The target is a DUF6888 domain-containing protein from Cyanophyceae.

Target sequence: MRIANCELRIVLTREATEAQLKSLYRVGYQLTYTMLQPIHLICLDNRTLNIYILAGHNEELEFQILPNGEVF

Starting antibody Fv, numbered sequentially along each chain: VH: EVQLVESGGGLVQPGGSLRLSCAASGFSLFPARMNWVRQAPGKGLEWVGEIRTTTKGTTTHYAESVKGRFTISRDDSKNSLYLQMNSLKTEDTAVYYCARLGKLKSGFPLGPNRKDPWGQGTTVTVSS VL: DIVMTQTPLSLSVTPGQPASISCKSSQSLVDSNGYTRLNWVLQKPGQSPQRLIYEVSNRLSGVPDRFSGSGSGTDFTLKISRVEAEDVGVYYCMQDLSGRTFGQGTKLEIK

Folding the sequences together gives this model.
């Protein structure tokens, strides 16, 4: 099953900011290496330009990374 | 800036229906655990329900007091959350808030915006 | 639904003095991963609620360090080491293990 917003909002000409990519690495490292939690989804939301992440064994962990790199 | 704005409150008779809206800006509702919370006049906070989306689909969960009468939905194209309230009772009279109430866990490097956005609330009065 | 019971329901404190609020849940709040799903929420007069503490003892951004949470299992405490005028409002414990349930609230006032 597709997550409609992720597929509809991926624009090939839009890219994550450097600050977002640094935060994505930090969150990904904490999730996978430190906390041993699965990552289920990473997606760039074309409307807000936030990266959002679904993680955890029951997908209970949700994060959004703003263009300035702040994790929300 | 992250913001939630509720609307659609008003006066309605018992047995009636009302639809509340919550418009979000500065973040996406789609992956967020979005909640409705209400507060009757002079009373404490009461959770109404939540909506969440995972890779397996969208699910909702309701407080027993509203189950079967209230429905939470979301319109991703408008980045808006809704509460459909049917078979309203006088005890449903309250200020209704929408809020992102994520399940927060220690050990993650969260930035200074580790706050739950709440709207300002919209008032529903159920009265003859 | 998980029942959350707060004591006291009202608290009047001289500025600069400590305050303590107790919260008890009808069942353990420890989830399957070992995390305790207990939060504290403040509603200041005329304002929307705001979460202060998550996972028993962790302050959200902007929450002063005079606020501290403790407890385990079913028994939890929020402490304010030195109450200030800006701390007035109603404090709620909130579980998020299964749905969400708020305690009755503790109204904090300044003497």
């Amino acid at each position: 099953m597709r997550i409609a917003n992720c597929e509809l909002r991926i624009v090939l000409t839009r890219e994550a900011t450097e600050a977002q990519l640094k935060s994505l690495y930090r969150v990904g490292y904490q999730l996978t290496y430190t906390m041993l939690q699965p990552i289920h989804l990473i997606c760039l939301d074309n409307r807000t330009l936030n990266i959002y992440i679904l993680a955890g064994h029951n997908e209970e962990l949700e994060f959004q990374i703003l263009p300035n790199g702040e994790v929300f | 800036e992250v913001q939630l704005v509720e609307s659609g409150g008003g006066l309605v008779q018992p047995g009636g229906s009302l639809r509340l809206s919550c418009a979000a800006s500065g973040f996406s509702l789609f992956p967020a655990r979005m909640n409705w919370v209400r507060q009757a006049p002079g009373k404490g906070l009461e959770w109404v329900g939540e909506i969440r989306t995972t890779t397996k689909g969208t699910t909702t969960h309701y407080a027993e007091s509203v189950k079967g009468r209230f429905t939470i939905s979301r319109d991703d194209s408008k980045n808006s959350l809704y509460l459909q309230m049917n078979s309203l009772k006088t005890e449903d009279t309250a200020v209704y808030y929408c809020a992102r109430l994520g399940k927060l866990k220690s050990g993650f490097p969260l930035g200074p915006n580790r706050k739950d956005p709440w709207g300002q609330g919209t008032t529903v009065t159920v009265s003859s | 639904d998980i029942v959350m019971t707060q004591t006291p329901l009202s608290l009047s404190v001289t500025p600069g003095q400590p305050a303590s609020i107790s919260c008890k849940s009808s069942q353990s709040l420890v989830d399957s991963n070992g995390y305790t799903r207990l939060n504290w929420v403040l509603q200041k007069p005329g304002q929307s609620p705001q979460r202060l503490i998550y996972e028993v003892s962790n302050r959200l951004s902007g929450v002063p360090d005079r606020f501290s949470g403790s407890g385990s299992g079913t028994d939890f405490t929020l402490k304010i080491s030195r109450v200030e005028a800006e701390d007035v409002g109603v404090y709620y414990c909130m579980q998020d293990l299964s749905g969400r349930t708020f305690g009755q609230g503790t109204k904090l006032e300044i003497k």

All structures and effects below are computed predictions, plausible but not verified by experiment.

The first mutant changes VH proline 31 to phenylalanine and VH threonine 54 to valine. Pro31 rests on target Tyr52, and Thr54 on target Glu59. The pair is predicted to impair binding relative to the starting design, which remains the current lead. No reliable complex emerges; phenylalanine may crowd Tyr52, but the two effects cannot be separated.

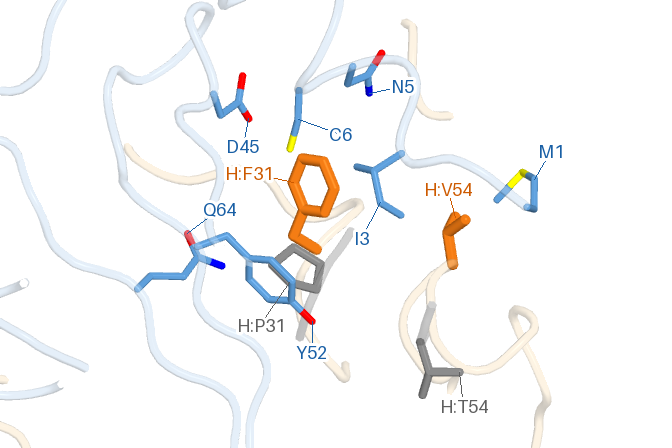
VH proline 31 to phenylalanine and threonine 54 to valine near target Ile3 and Tyr52, with old side chains gray, new ones orange and target residues blue. In every panel, a dashed line is a polar contact in that particular model; the text follows the consensus of the predictions, so the two can differ.

Next, VH arginine 100 goes to leucine and VH proline 109 to valine. Arg100 forms a salt bridge with target Glu62, lies against target Phe72 and hydrogen-bonds to its backbone; Pro109 contacts target Gln30. This mutant is inferior by the score. Its placement is uncertain, but leucine cannot supply arginine's charge or hydrogen bonds, a plausible cost.

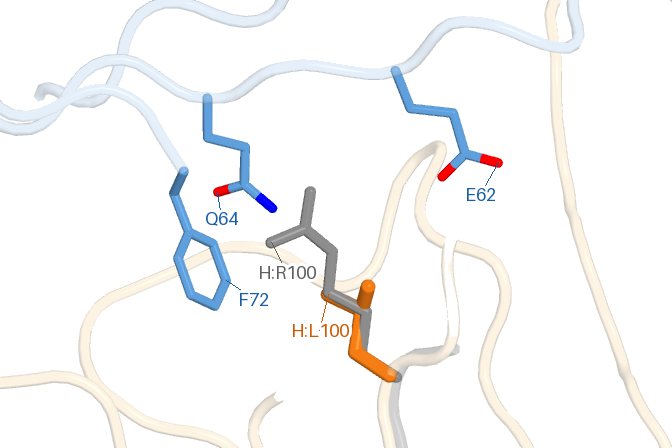
VH arginine 100 to leucine, with target Glu62, Gln64 and Phe72.

VH phenylalanine 30 to valine is paired with VH serine 106 to tyrosine. Phe30 lies against target Ile3 and Tyr52, while Ser106 grazes target Met35. Together they are expected to hurt. The model settles on no clear arrangement, so lost aromatic packing and added bulk both remain possible causes.

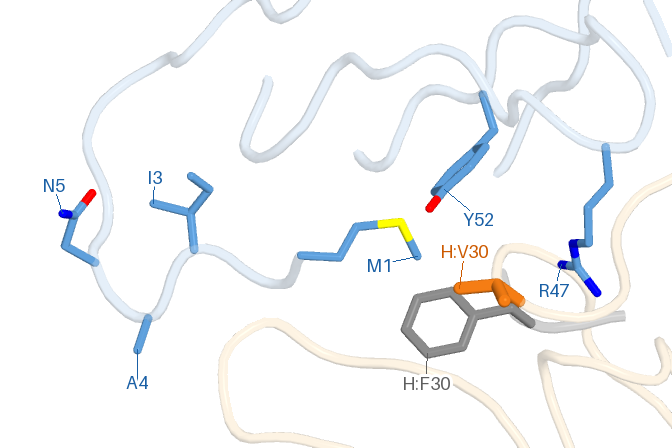
VH phenylalanine 30 to valine, with target Ile3, Arg47 and Tyr52.

Another mutant combines VH phenylalanine 27 to glutamate with VH arginine 33 to isoleucine. Phe27 covers target Gln64 and Phe72, and the Arg33 backbone hydrogen-bonds to target Glu62. The combination is computed to be unfavorable. Its contacts are unresolved, though a charge replacing the ring beside Phe72 could be costly.

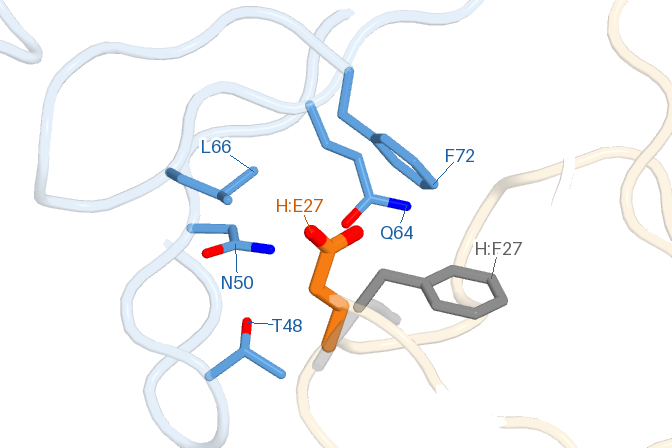
VH phenylalanine 27 to glutamate, overlaid on the earlier design's pose, with target Gln64 and Phe72.

VH lysine 105 to glycine removes a side chain that contacts target Leu61 and forms a salt bridge with target Glu60. Predicted binding is about the same, and the mutation is not kept. Gly105 only brushes Leu61, while VL Asn33 gains a hydrogen bond to Glu60, which may compensate.

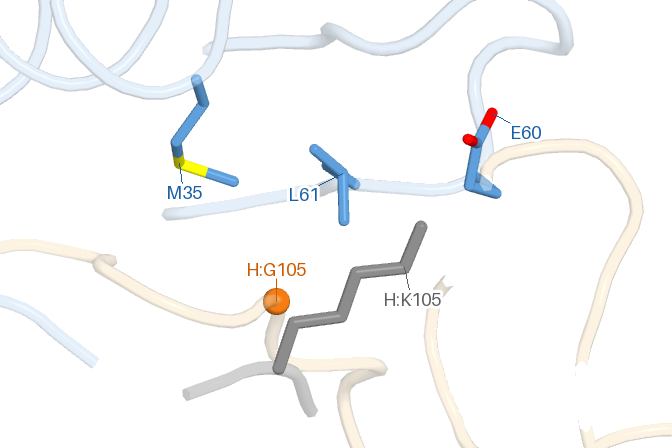
VH lysine 105 to glycine, with target Met35, Glu60 and Leu61.

In CDR-H2, VH arginine 52 goes to asparagine and VH glycine 57 to phenylalanine. Arg52 hydrogen-bonds to the backbone of target Asn58 and Glu59, and Gly57 scarcely reaches target Met1. The score ranks this mutant inferior to the current lead. Without a dependable bound structure, the cause stays open.

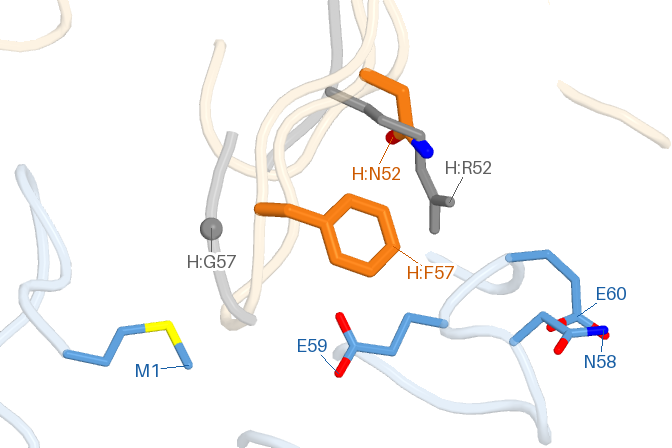
VH arginine 52 to asparagine and glycine 57 to phenylalanine, with target Met1, Asn58 and Glu59.

VH threonine 54 to methionine and VH glycine 57 to methionine alter residues beside target Glu59 and Met1, respectively. The pair is computed to be neutral and is set aside. Met54 still contacts Glu59, Met57 finds no lasting partner, and VH Phe108 gains contact with target Gln30. Flexible side chains seem to fit here without adding much.

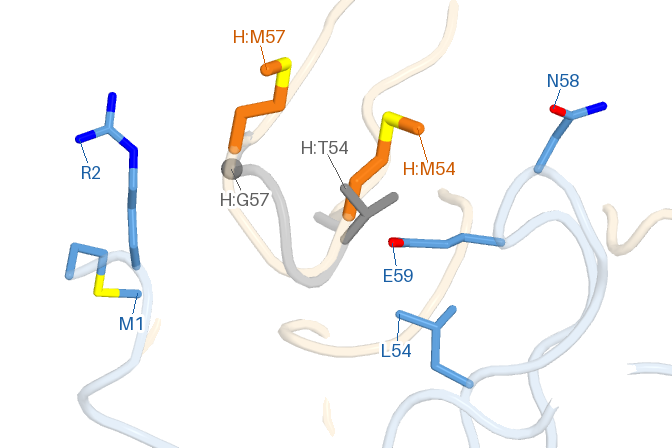
VH threonine 54 and glycine 57, each to methionine, with target Met1 and Glu59.

VH arginine 52 to leucine, alone, replaces the group bonded to the backbone of target Asn58 and Glu59. It is expected to make little difference, and the current lead stands. Leu52 has no stable target contact, suggesting those hydrogen bonds are dispensable.

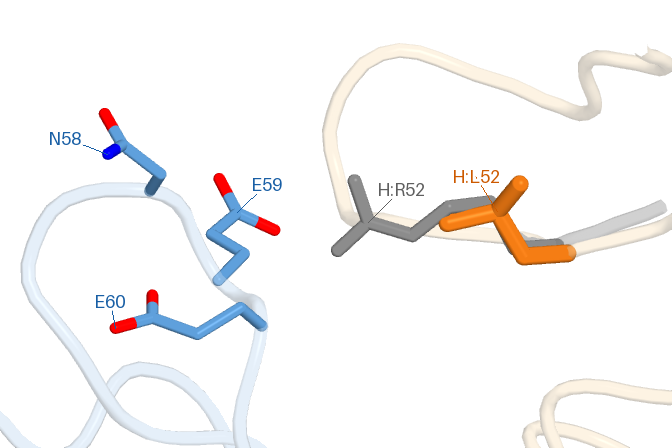
VH arginine 52 to leucine, with target Asn58, Glu59 and Glu60.

VH threonine 55 to lysine comes with VH glycine 57 to tryptophan. Thr55 sits against target Glu59, hydrogen-bonding through both backbone and side chain; Gly57 lies near target Met1. These mutations are predicted to impair binding. No trustworthy pose results. Losing the threonine hydroxyl may matter, as may the ring, since both mutants with an aromatic at VH 57 fare worse, but neither isolates it.

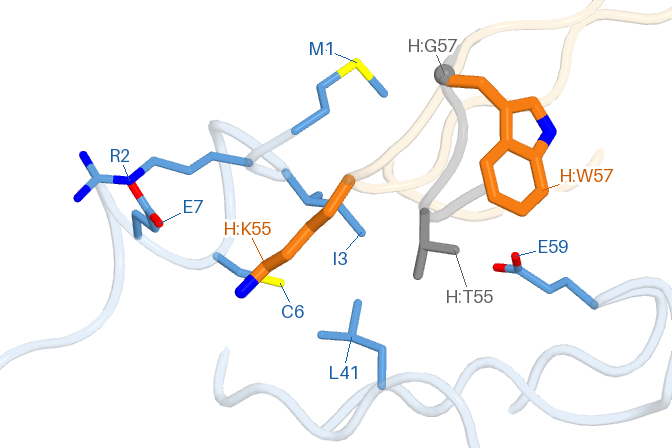
VH threonine 55 to lysine and glycine 57 to tryptophan, overlaid on the earlier design's pose, with target Met1, Ile3 and Glu59.

In CDR-H3, VH glycine 102 to glutamine adds a side chain where there is only faint contact with target Glu62. The mutation is predicted to improve binding, and this mutant becomes the current lead. Gln102 hydrogen-bonds to the Glu62 backbone, so the likely gain is an amide long enough to reach the target strand. Elsewhere, VH Ser28 trades packing against target Tyr52 for a hydrogen bond to target Thr48, and VH Arg33 bonds to the backbone of target Glu60.

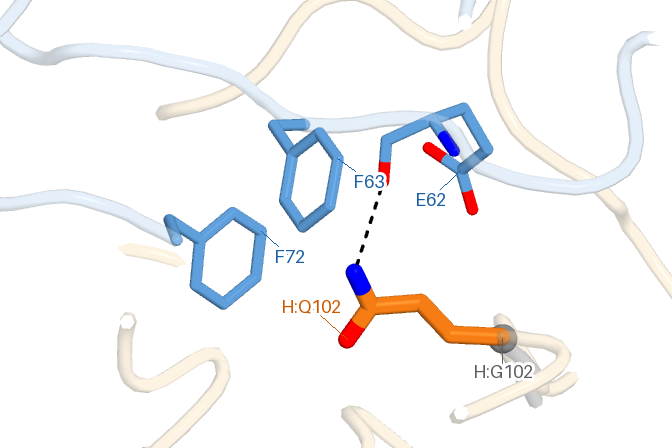
VH glycine 102 to glutamine, with target Glu62, Phe63 and Phe72.

On that background, VH alanine 32 goes to serine and VH arginine 114 to asparagine. Ala32 grazes target Glu62; Arg114 forms a salt bridge with target Glu70 and leans on target Phe72. The result is computed to be unfavorable. Ser32 hydrogen-bonds to target Gln64 and VH Ser28 regains target Tyr52, but Asn114 keeps only glancing contacts. The lost salt bridge or a poorly accommodated hydroxyl could be responsible.

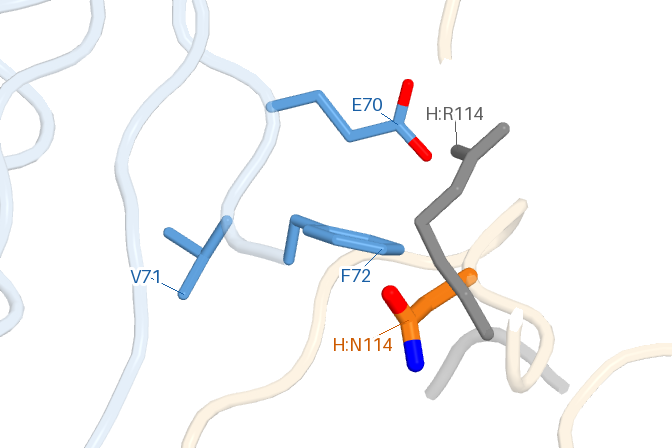
VH arginine 114 to asparagine, with target Glu70, Val71 and Phe72.

VH phenylalanine 30 to threonine replaces a ring that now rests on target Ile3. This is expected to hurt. Thr30 makes no persistent contact, and VH Ser28 loses its hydrogen bonds to target Asp45 and Thr48. New salt bridges from VH Arg33 and Arg52 to target Glu62 apparently do not compensate. The ring probably steadies CDR-H1 on the target.

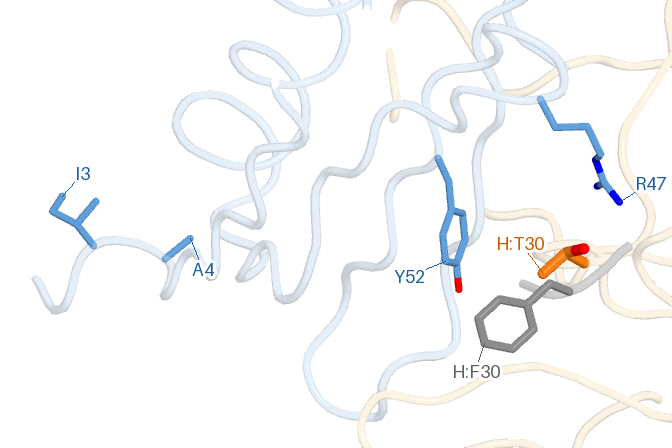
VH phenylalanine 30 to threonine, with target Ile3 and Tyr52.

VH glycine 107 to aspartate puts a charge at a position skimming target Gln30 and Met35. By the score it is level with the current lead, and it is not retained. Asp107 lies against Met35, and VH Phe27 and Phe108 pick up packing. A carboxylate presumably gains little from a nonpolar neighbor.

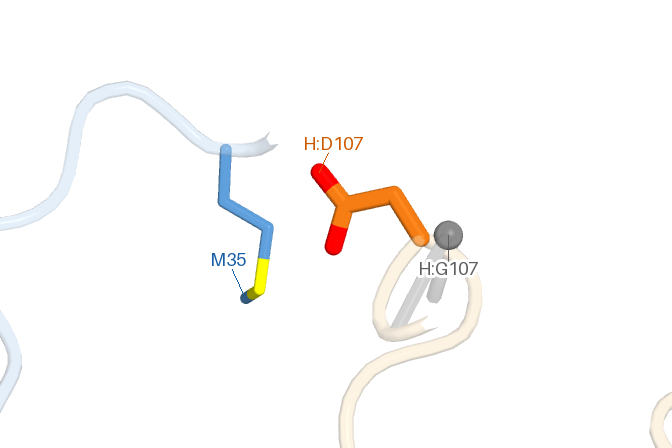
VH glycine 107 to aspartate, with target Met35.

VH phenylalanine 108 to leucine is combined with VH arginine 114 to asparagine. Phe108 sits among target Leu31, Met35 and Phe63, while Arg114 engages target Glu70 and Phe72. The mutant is superior by the score, and both mutations enter the current lead. Leu108 keeps Met35 and Phe63 and exchanges Leu31 for target Leu61. Asn114 gives up the salt bridge, and VH Lys105 gains packing against target Glu60. Leucine may fit this hydrophobic patch better, but neither mutation is tested alone. Since Asn114 appears in both a worse and a better mutant, its salt bridge loss seems not to be decisive.

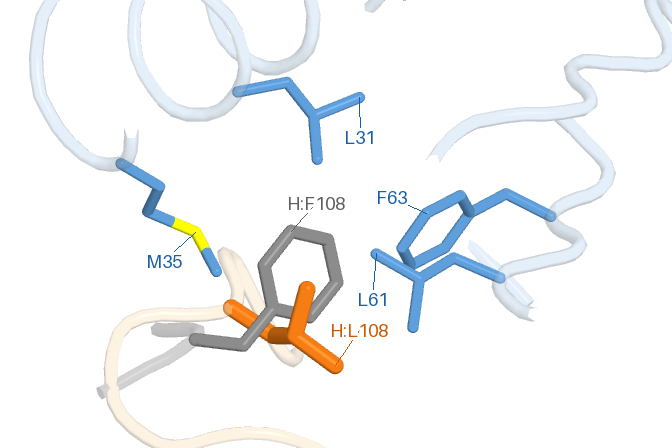
VH phenylalanine 108 to leucine, with target Leu31, Met35, Leu61 and Phe63.

VH alanine 32 to valine is paired with VH glutamine 102 to alanine. Ala32 lightly touches target Glu62 and Gln64, and Gln102 bonds to the Glu62 backbone. The pair is predicted to impair binding severely. Val32 presses on target Tyr52 and Gln64, Ala102 loses hold of the target, and the salt bridge from VH Arg100 to Glu62 disappears, although VH Arg33 gains a backbone bond to Glu62. Disruption around that residue is a likely cause, perhaps compounded by bulk at VH 32.

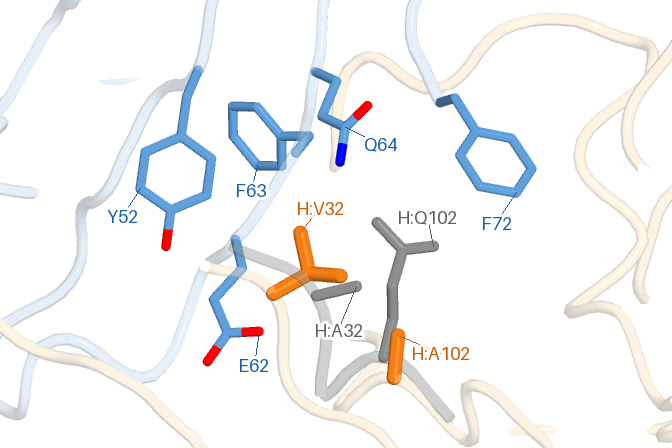
VH alanine 32 to valine and glutamine 102 to alanine, with target Tyr52, Glu62 and Gln64.

VL asparagine 33 goes to glutamate and VL valine 56 to alanine. Asn33 lies against target His57, whereas Val56 has no regular target contact. The combination is computed to be favorable and becomes the current lead. Glu33 keeps the packing and adds a hydrogen bond to His57, while Ala56 stays out of contact. VH Arg33 swaps its bond to target Glu60 for a backbone bond to target Glu62. Pairing a carboxylate with histidine may outweigh repulsion from nearby Glu60, though Ala56 could contribute indirectly.

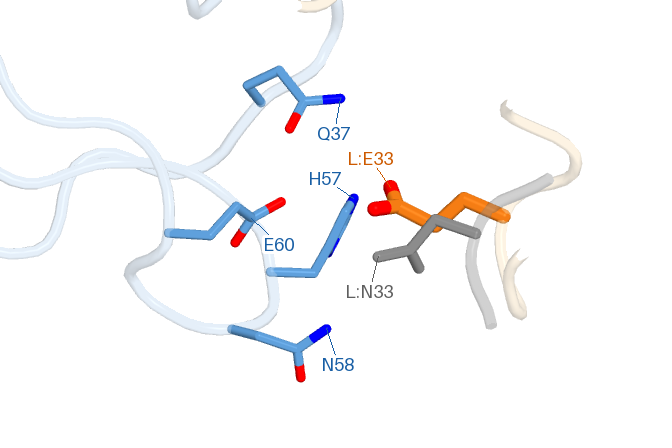
VL asparagine 33 to glutamate, with target His57 and Glu60.

VH arginine 52 to glutamate accompanies VH leucine 108 to valine. Arg52 bonds to the backbone of target Glu59, and Leu108 contacts target Met35, Leu61 and Phe63. No appreciable change in binding is expected, and neither mutation is kept. Glu52 has no steady partner, and Val108 retains Met35 and Phe63, which may be enough for this patch.

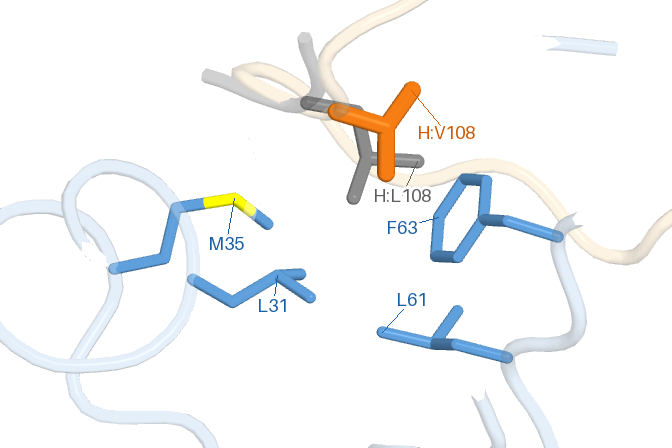
VH leucine 108 to valine, with target Met35, Leu61 and Phe63.

VH arginine 33 to valine changes a residue that lies against target Glu62 and hydrogen-bonds to it through its own backbone. The computed effect is neutral, leaving the current lead in place. Val33 preserves both interactions, with small contact shifts elsewhere. A main-chain bond needs no particular side chain, which probably explains the tolerance.

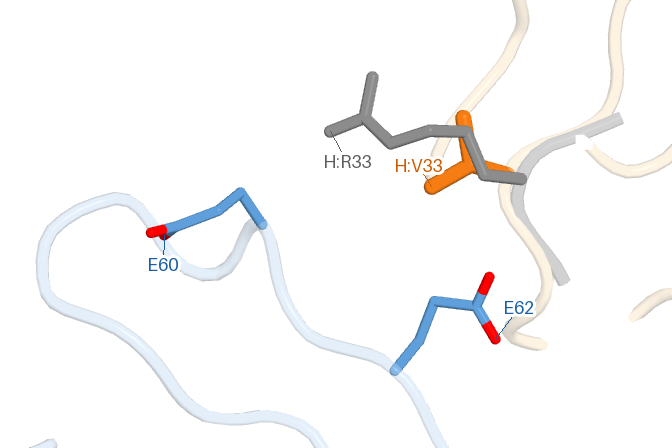
VH arginine 33 to valine, with target Glu60 and Glu62.

The best design overall carries VH Gln102, Leu108 and Asn114 with VL Glu33 and Ala56. It is far superior to the start by the score, and its interface is predicted with moderate confidence.

Final sequence: VH: EVQLVESGGGLVQPGGSLRLSCAASGFSLFPARMNWVRQAPGKGLEWVGEIRTTTKGTTTHYAESVKGRFTISRDDSKNSLYLQMNSLKTEDTAVYYCARLQKLKSGLPLGPNNKDPWGQGTTVTVSS VL: DIVMTQTPLSLSVTPGQPASISCKSSQSLVDSEGYTRLNWVLQKPGQSPQRLIYEASNRLSGVPDRFSGSGSGTDFTLKISRVEAEDVGVYYCMQDLSGRTFGQGTKLEIK

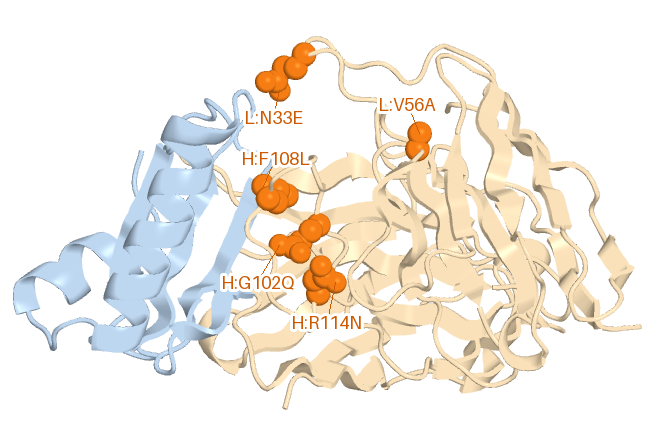
The whole final complex, with the target pale blue, the binder pale orange and side chains that differ from the start as orange spheres.

For this target, the predictions favor a binder that meets the strand around target Glu62 with long polar side chains: glutamine at VH 102 for its backbone, the only gain isolated by a single mutation, and probably arginine at VH 100 for its charge. They also favor phenylalanine at VH 30 against target Ile3 and Tyr52. Paired mutations give less direct support for an aromatic at VH 27 over target Phe72, an aliphatic residue at VH 108 against target Met35 and Phe63, threonine at VH 55 beside target Glu59, and glutamate at VL 33 beside target His57.

VH 33, 52, 105 and 107 each tolerate the single mutation tried there. The predictions argue against shrinking VH 30 or 102 and, less certainly, against enlarging VH 31 or 32 or placing an aromatic ring at VH 57.